The target is a STAS/SEC14 domain-containing protein from Myxococcota.

Target sequence: MVTVENREGRLIEVRQTGRVTVEELQASFPVFQRILSSKRERFVMATDWRGMRVLDSKTSEFLLGIMRDKNDRIERQVLVMDPSAVMGLQVHRLFKDAGGESRAVFESPDQARAWLDGVLTPLEMGSLRRFLTAGMAA

Starting nanobody, numbered sequentially along the chain: QVQLVESGGGLVQAGGSLRLSCAASRSIFSNNPTGWYRQAPGKQRELVADIGGGGSINYADSVKGRFTIARDNAKNTAYLQMNSLKPEDTAVYYCNALVPGGFAWWLWGQGTQVTVSS

A model of the two together, with the target as the first chain:
């Protein structure tokens, strides 16, 4: 499952769970593009991968293409995931291959909020806290 | 490669104080988040205190008013002053910091044991 929302300001909230497919990424892409087109400023992305399974190579390459294409529209991206050696290696490879210097991966919401301190407005930070807390409900 | 080394742990009686230090092998704390976490036996690692990238300071409710986080960027060191210690504060304490360059995982130190006796 893939969801993409822009609830506050420049914050994009992306949640990915289960076995994400190319078809799901394709279906969510128009929403993502519409959000990016809504403002001239760059966006901040919060990506929640807690509960996501390792991507197959076809899906990983498709996602990498999106990330490379949109590097100049994203000021920062945080990714929150469960501790996992296998998923960690995949994410490390993906973010390294995407390029850019404004991405980070965390095992906890507190780390993500700390890294975005001074980047997000108070309203955006409030939305981020609600978003990351909702991901813990399962 | 960057390493984080915690020190200052030990055995202390309830009501006592300890100051933990986290030394980084390179300059990494300036404008980057730094935090202290702890893990008691059988429990998940939990936030104790952090300093965000913008300088905001956050404490867990259980330590507010008793613990103080600080950092000295010139010395590449972060600190946790722990006062009015309670047996419930017994845990392994870890510092973490974001390492710049490429994308970064948070680095964890090896931890320092704090034991608070009644």
């Amino acid at each position: 499952m893939v969801t993409v929302e822009n609830r506050e300001g420049r914050l994009i909230e992306v949640r990915q769970t289960g076995r994400v497919t190319v078809e799901e990424l394709q279906a969510s892409f128009p929403v993502f593009q519409r959000i990016l087109s809504s403002k001239r400023e760059r966006f901040v992305m919060a990506t929640d991968w807690r509960g996501m399974r390792v991507l197959d190579s076809k899906t990983s390459e498709f996602l990498l293409g999106i990330m490379r294409d949109k590097n100049d529209r994203i000021e920062r991206q945080v990714l929150v995931m469960d501790p996992s050696a296998v998923m960690g290696l995949q994410v490390h490879r993906l973010f390294k291959d995407a390029g850019g210097e404004s991405r980070a991966v965390f095992e906890s919401p507190d780390q993500a909020r700390a890294w975005l301190d001074g980047v997000l407005t108070p309203l955006e930070m409030g939305s981020l806290r609600r978003f990351l807390t909702a991901g813990m409900a399962a | 490669q960057v390493q984080l080394v915690e020190s200052g742990g030990g055995l202390v009686q309830a009501g006592g104080s300890l100051r933990l230090s986290c030394a980084a092998s390179r300059s990494i704390f300036s404008n980057n988040p730094t935090g202290w976490y702890r893990q008691a036996p059988g429990k998940q690692r939990e936030l104790v205190a952090d300093i965000g990238g913008g300088g905001s300071i956050n404490y867990a409710d259980s330590v507010k008013g008793r613990f103080t986080i600080a950092r000295d960027n010139a010395k590449n060191t972060a600190y946790l002053q722990m006062n009015s210690l309670k047996p419930e504060d017994t845990a392994v304490y870890y510092c973490n910091a974001l390492v710049p360059g490429g994308f970064a995982w948070w680095l964890w130190g090896q931890g320092t044991q704090v034991t608070v006796s009644s």

All structures and effects on binding described here were computed, not measured.

G55->K with N58->A, both in CDR2, was worth a look because it badly impaired predicted binding. The G55 backbone had hydrogen-bonded to target D117, while N58 only grazed target R129. The variant could not be placed reliably on the target. Losing a flexible glycine may have distorted the loop, but either edit could have been responsible.

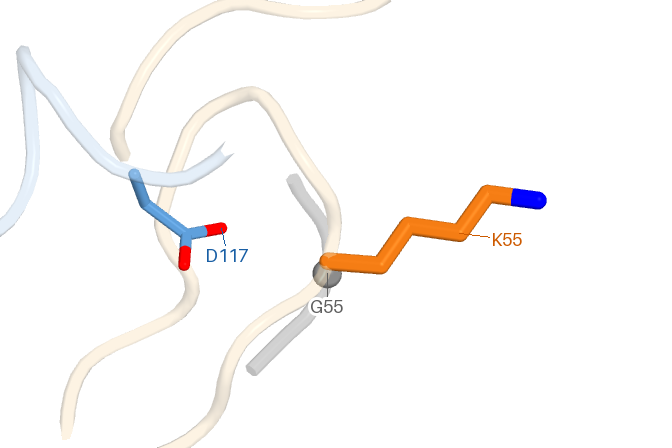
G55->K beside target D117, with the old residue in gray, the new one in orange and the target in blue. Each close-up shows one of several predicted models, with close polar atoms joined by dashes; the text counts only contacts that most of the models share.

Introducing D50->G in CDR2 and F103->T in CDR3 lowered predicted binding sharply, leaving no dependable binding mode. D50 had lightly touched target D110 and A114, and F103 had rested against target H92, F95 and V105. Threonine probably could not cover that largely nonpolar patch, though its effect was not separated from the glycine's.

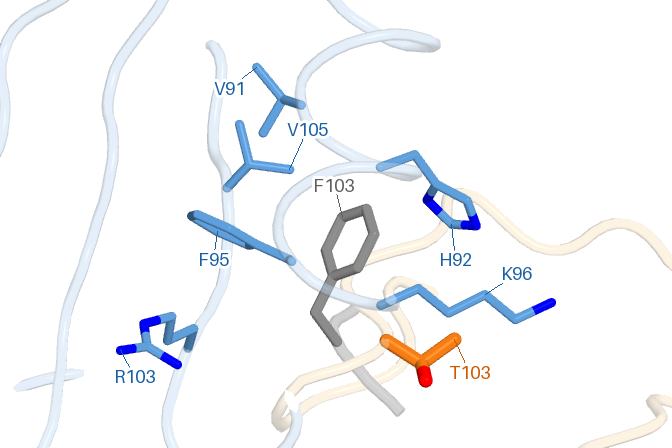
F103->T among target residues including H92, F95 and V105.

Within the binder's CDR3, W105->F and W106->F together increased predicted affinity, and this variant became the parent. Binder F106 kept the tryptophan's packing against target F106 and Q111, so a smaller ring apparently sufficed. Position 105 gave up target H92 and V105 without finding a stable replacement. These contacts did not explain the gain.

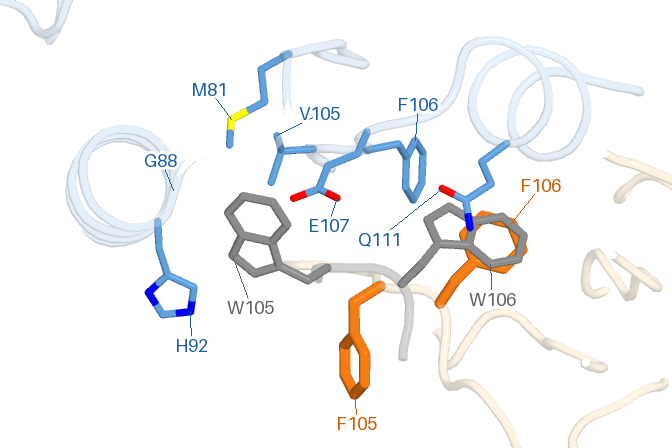
W105->F and W106->F with target H92, V105, F106 and Q111.

A quick pass on G52->I in CDR2: it seemed to hurt modelled binding severely. The glycine had just brushed target A114 and D117, and with isoleucine no convincing complex emerged. A branched side chain may have held the loop too far away to form its neighboring backbone hydrogen bonds.

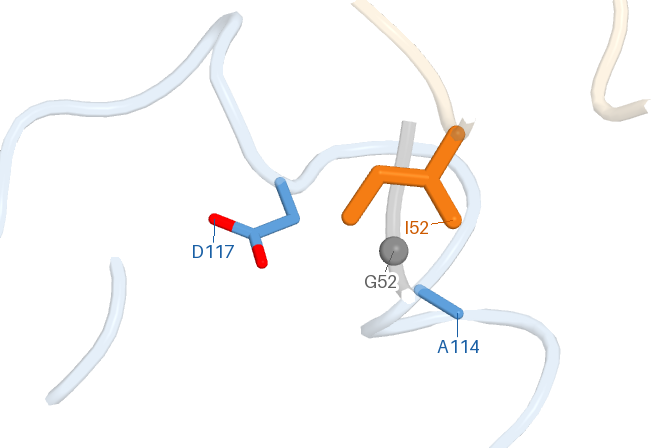
G52->I next to target A114 and D117.

In the D50->E plus F103->H variant, predicted recognition of the target was far poorer, and the binder's placement was uncertain. In the parent, D50 now formed a salt bridge with target R113, while F103 still lay against target H92, F95 and V105. Glutamate kept the charge but added length, and histidine offered a more polar ring. Either could have spoiled the fit.

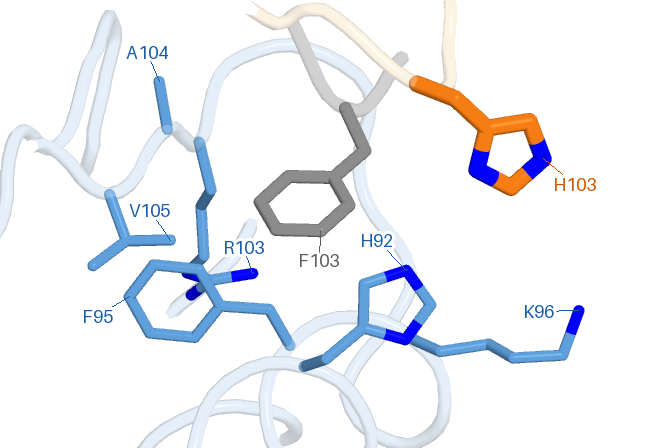
F103->H laid onto the parent's pose, near target H92, F95 and V105.

G102->Q in CDR3 merited a look because it improved predicted binding, and it was carried forward. The glycine had made glancing contact with target R103, and glutamine brushed both that residue and target G100. Such light contact hardly explained the improvement, although replacing glycine might have steadied the loop.

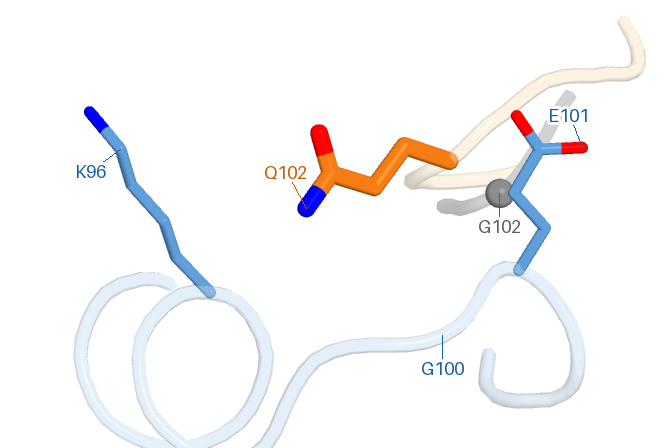
G102->Q with target K96, G100 and E101.

Introducing P100->Q and A104->L in CDR3 raised predicted binding, and both joined the parent. Binder position 100 had no lasting target contact before or after. Binder A104 had packed against target W115, and leucine also reached target A104, although binder F103 lost target F95. Fuller hydrophobic packing was a plausible cause, but removing the proline may also have mattered.

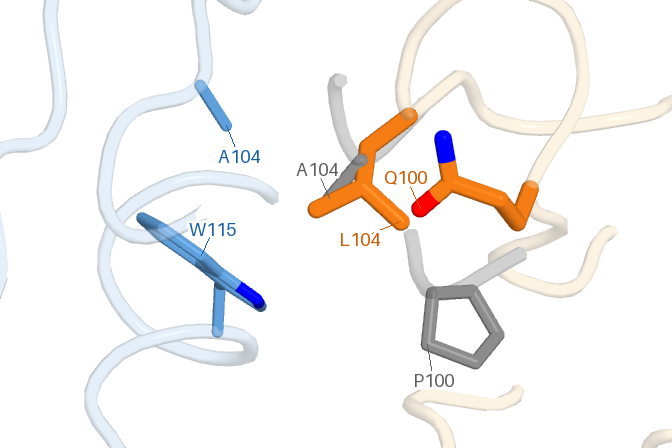
A104->L and P100->Q with target A104 and W115.

Within the binder, the G55->H and F106->L edits greatly decreased computed affinity. H55 preserved the backbone hydrogen bond to target D117. L106 still touched target Q111 but no longer target F106, while binder F103 lost target H92 and binder L104 lost target A104. This suggested a general loosening of CDR3, without clearing the histidine of blame.

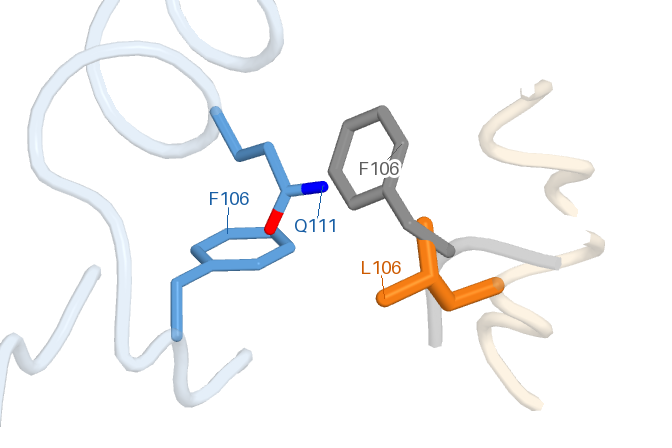
Binder F106->L beside target F106 and Q111.

A quick pass on D50->E with G53->D: the pair seemed very damaging to predicted binding, and gave no trustworthy complex. D50 had paired with target R113, and G53 had shared a backbone-to-backbone hydrogen bond with target A114. A longer acid may have misaligned the salt bridge, or the new aspartate may have been repelled by nearby target D117.

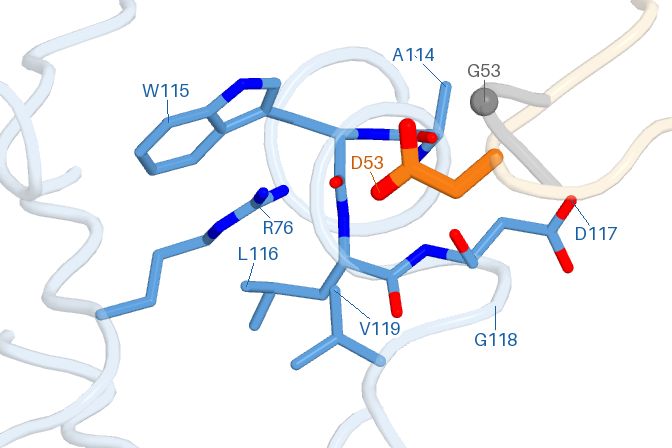
G53->D laid onto the parent's pose, near target A114, W115 and D117.

In the D50->S variant, modelled recognition was much poorer, with no reliable placement. This edit isolated position 50, so the loss could be assigned to it. Neutral serine could not replace the salt bridge to target R113, which suggested that the aspartate helped anchor CDR2.

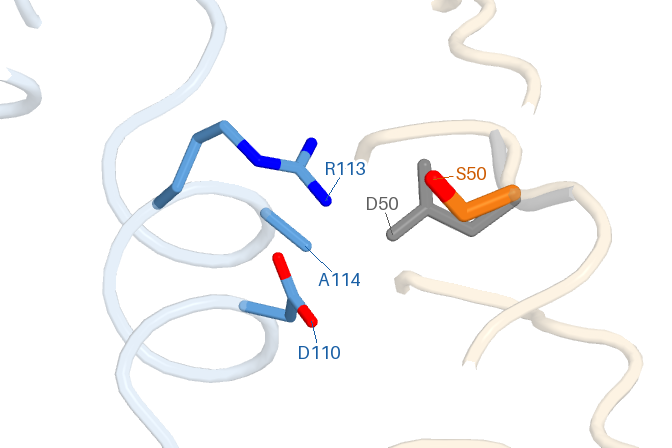
D50->S laid onto the parent's pose, with target D110, R113 and A114.

L98->F in CDR3 deserved attention because it strongly impaired predicted binding. Phenylalanine packed against target F106 and W115 just as leucine had. Binder P33 even gained contact with target W115, and binder N96 a hydrogen bond to target Q111. The contacts did not account for the loss, though the larger, rigid ring may have strained the fit.

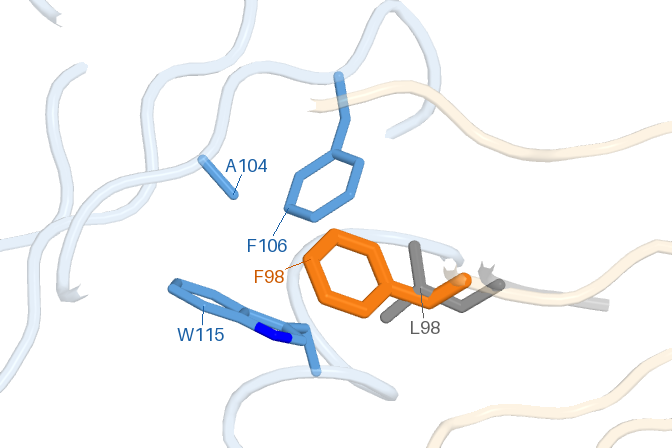
L98->F with target A104, F106 and W115.

Introducing L104->V lowered predicted binding. Leucine had spanned target A104 and W115, whereas valine touched target A104 and F106. The side chain stayed hydrophobic, so the likely cost was its shorter reach, which left the broad tryptophan ring without this partner.

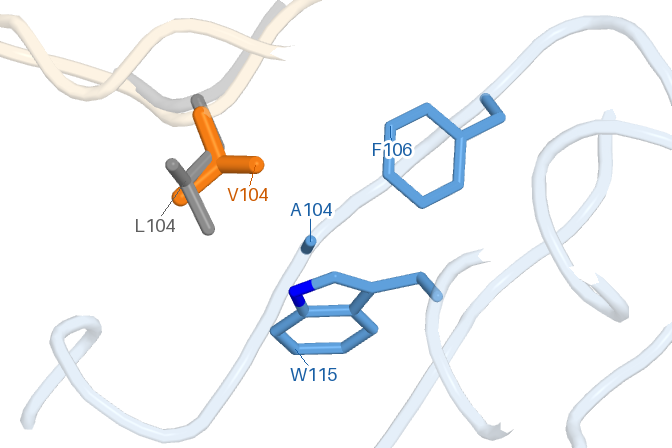
L104->V with target A104, F106 and W115.

Within CDR2, the G55->P edit decreased expected affinity steeply, and no well-defined complex remained. Proline lacks the backbone NH that glycine presumably donated to target D117, and it also restricts the backbone's shape. Either property could have disrupted this turn.

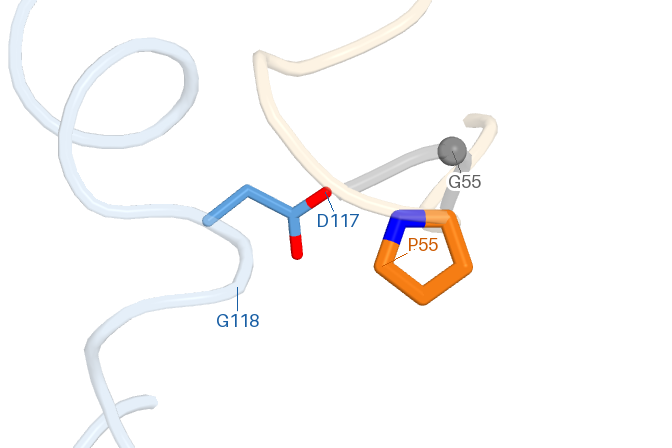
G55->P beside target D117 and G118.

A quick pass on G53->Y with F103->S: it seemed to hurt predicted binding. Y53 kept the backbone hydrogen bond to target A114 and added packing against target R76 and W115, so a large residue could be accommodated there. S103 only skimmed target H92, where phenylalanine had packed. That loss may have outweighed the tyrosine's new contacts, but neither edit was tested alone.

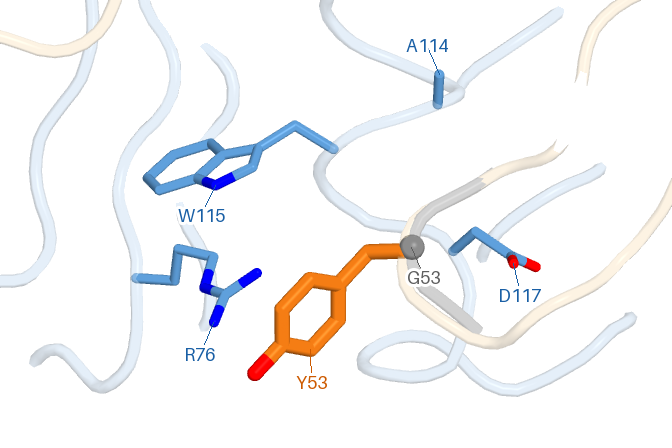
G53->Y with target R76, A114, W115 and D117.

In the F103->R plus F106->Y variant, computed recognition was poorer. R103 stayed against target H92 and hydrogen-bonded to it. Y106 retained target F106 and Q111 and added a hydrogen bond to the latter's backbone. The contacts alone did not explain the decline, but the new bonds may not have repaid the cost of stripping water from polar groups.

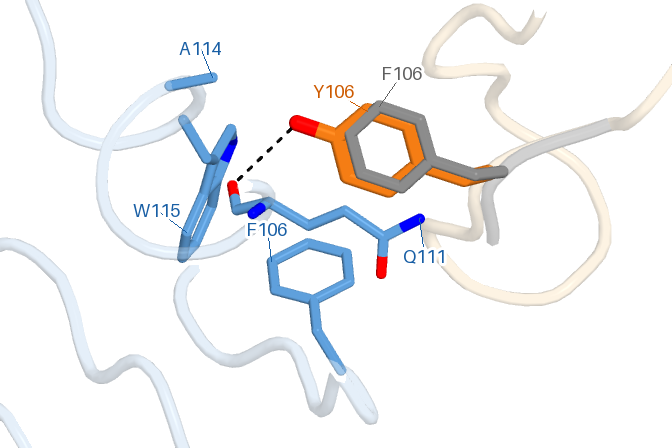
Binder F106->Y with target F106, Q111, A114 and W115.

G52->N with G55->V was worth examining because it severely impaired modelled binding, leaving the binder without a credible position. G52 had sat close to target A114 and D117, and the G55 backbone had bonded to that same aspartate. Added side chains may have crowded this approach or disfavored the loop's shape.

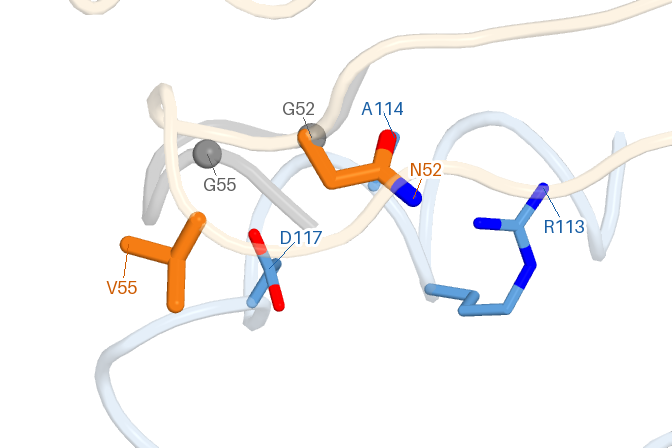
G52->N and G55->V laid onto the parent's pose, with target R113, A114 and D117.

Introducing L104->G lowered predicted binding drastically. The packing against target A104 and W115 disappeared, and glycine held no consistent contact. Together with the milder loss for valine, this supported the idea that position 104 needed enough hydrophobic reach, although added loop flexibility could have contributed.

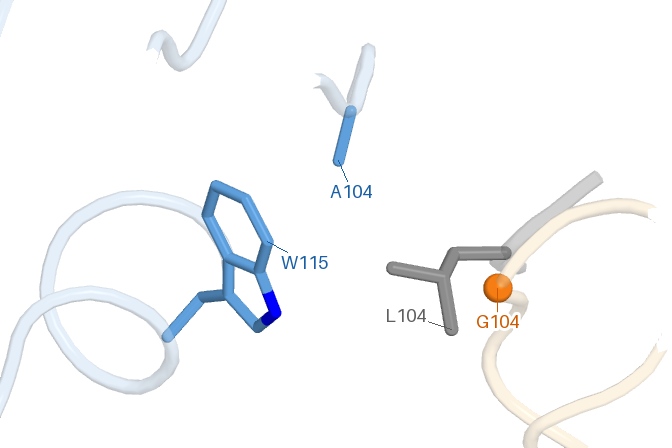
L104->G with target A104 and W115.

Within the binder, G52->R and G54->R decreased predicted affinity by a wide margin, and no clear binding mode was found. G52 had lightly contacted target A114 and D117, while the G54 backbone had hydrogen-bonded to both the backbone and side chain of target D117. Arginines might look attractive beside an aspartate, but their bulk probably disrupted this close fit.

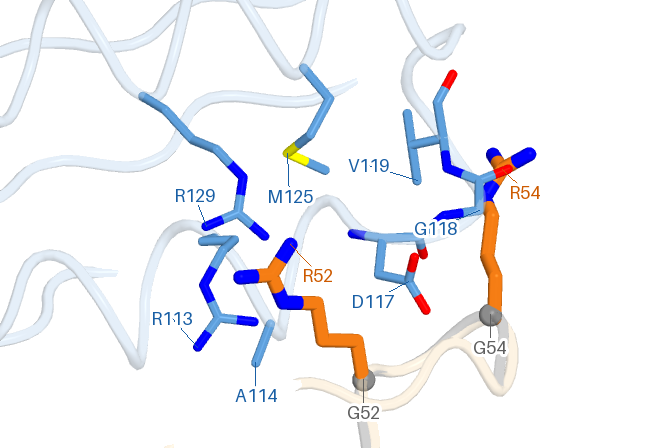
G52->R and G54->R among target residues including R113, A114, D117 and R129.

The best design overall carried P100->Q, G102->Q, A104->L, W105->F and W106->F. It was predicted to bind far better than the starting nanobody, with a confidently modelled interface.

Final sequence: QVQLVESGGGLVQAGGSLRLSCAASRSIFSNNPTGWYRQAPGKQRELVADIGGGGSINYADSVKGRFTIARDNAKNTAYLQMNSLKPEDTAVYYCNALVQGQFLFFLWGQGTQVTVSS

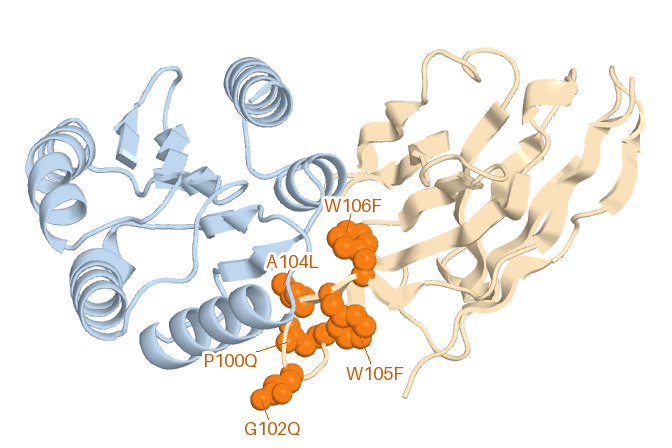
The final complex, with the target in pale blue, the binder in pale orange and the side chains that differ from the start as orange spheres.

For this target, the predictions favored a close, polar fit through CDR2. Binder D50 paired with target R113, the G53 backbone bonded to target A114, and G54, G55 and S56 gathered around target D117. Binder N58 met target R113 and R129, with P33 against target A114 and L47 against target D110. Aspartate at 50 and glycine at 52 and 55 had support from single edits, whereas glycine at 53 and 54 was only replaced in pairs.

In CDR3, the predictions favored hydrophobic side chains of matched size: leucine at 98 against target F106 and W115, and leucine at 104 against target A104 and W115. On the evidence of paired edits, they also favored phenylalanine at 103 against target H92 and at 106 against target F106 and Q111. They argued against crowding the CDR2 turn, replacing D50, putting a ring at 98, shortening 104 or making 103 polar, even when a variant appeared to gain contacts.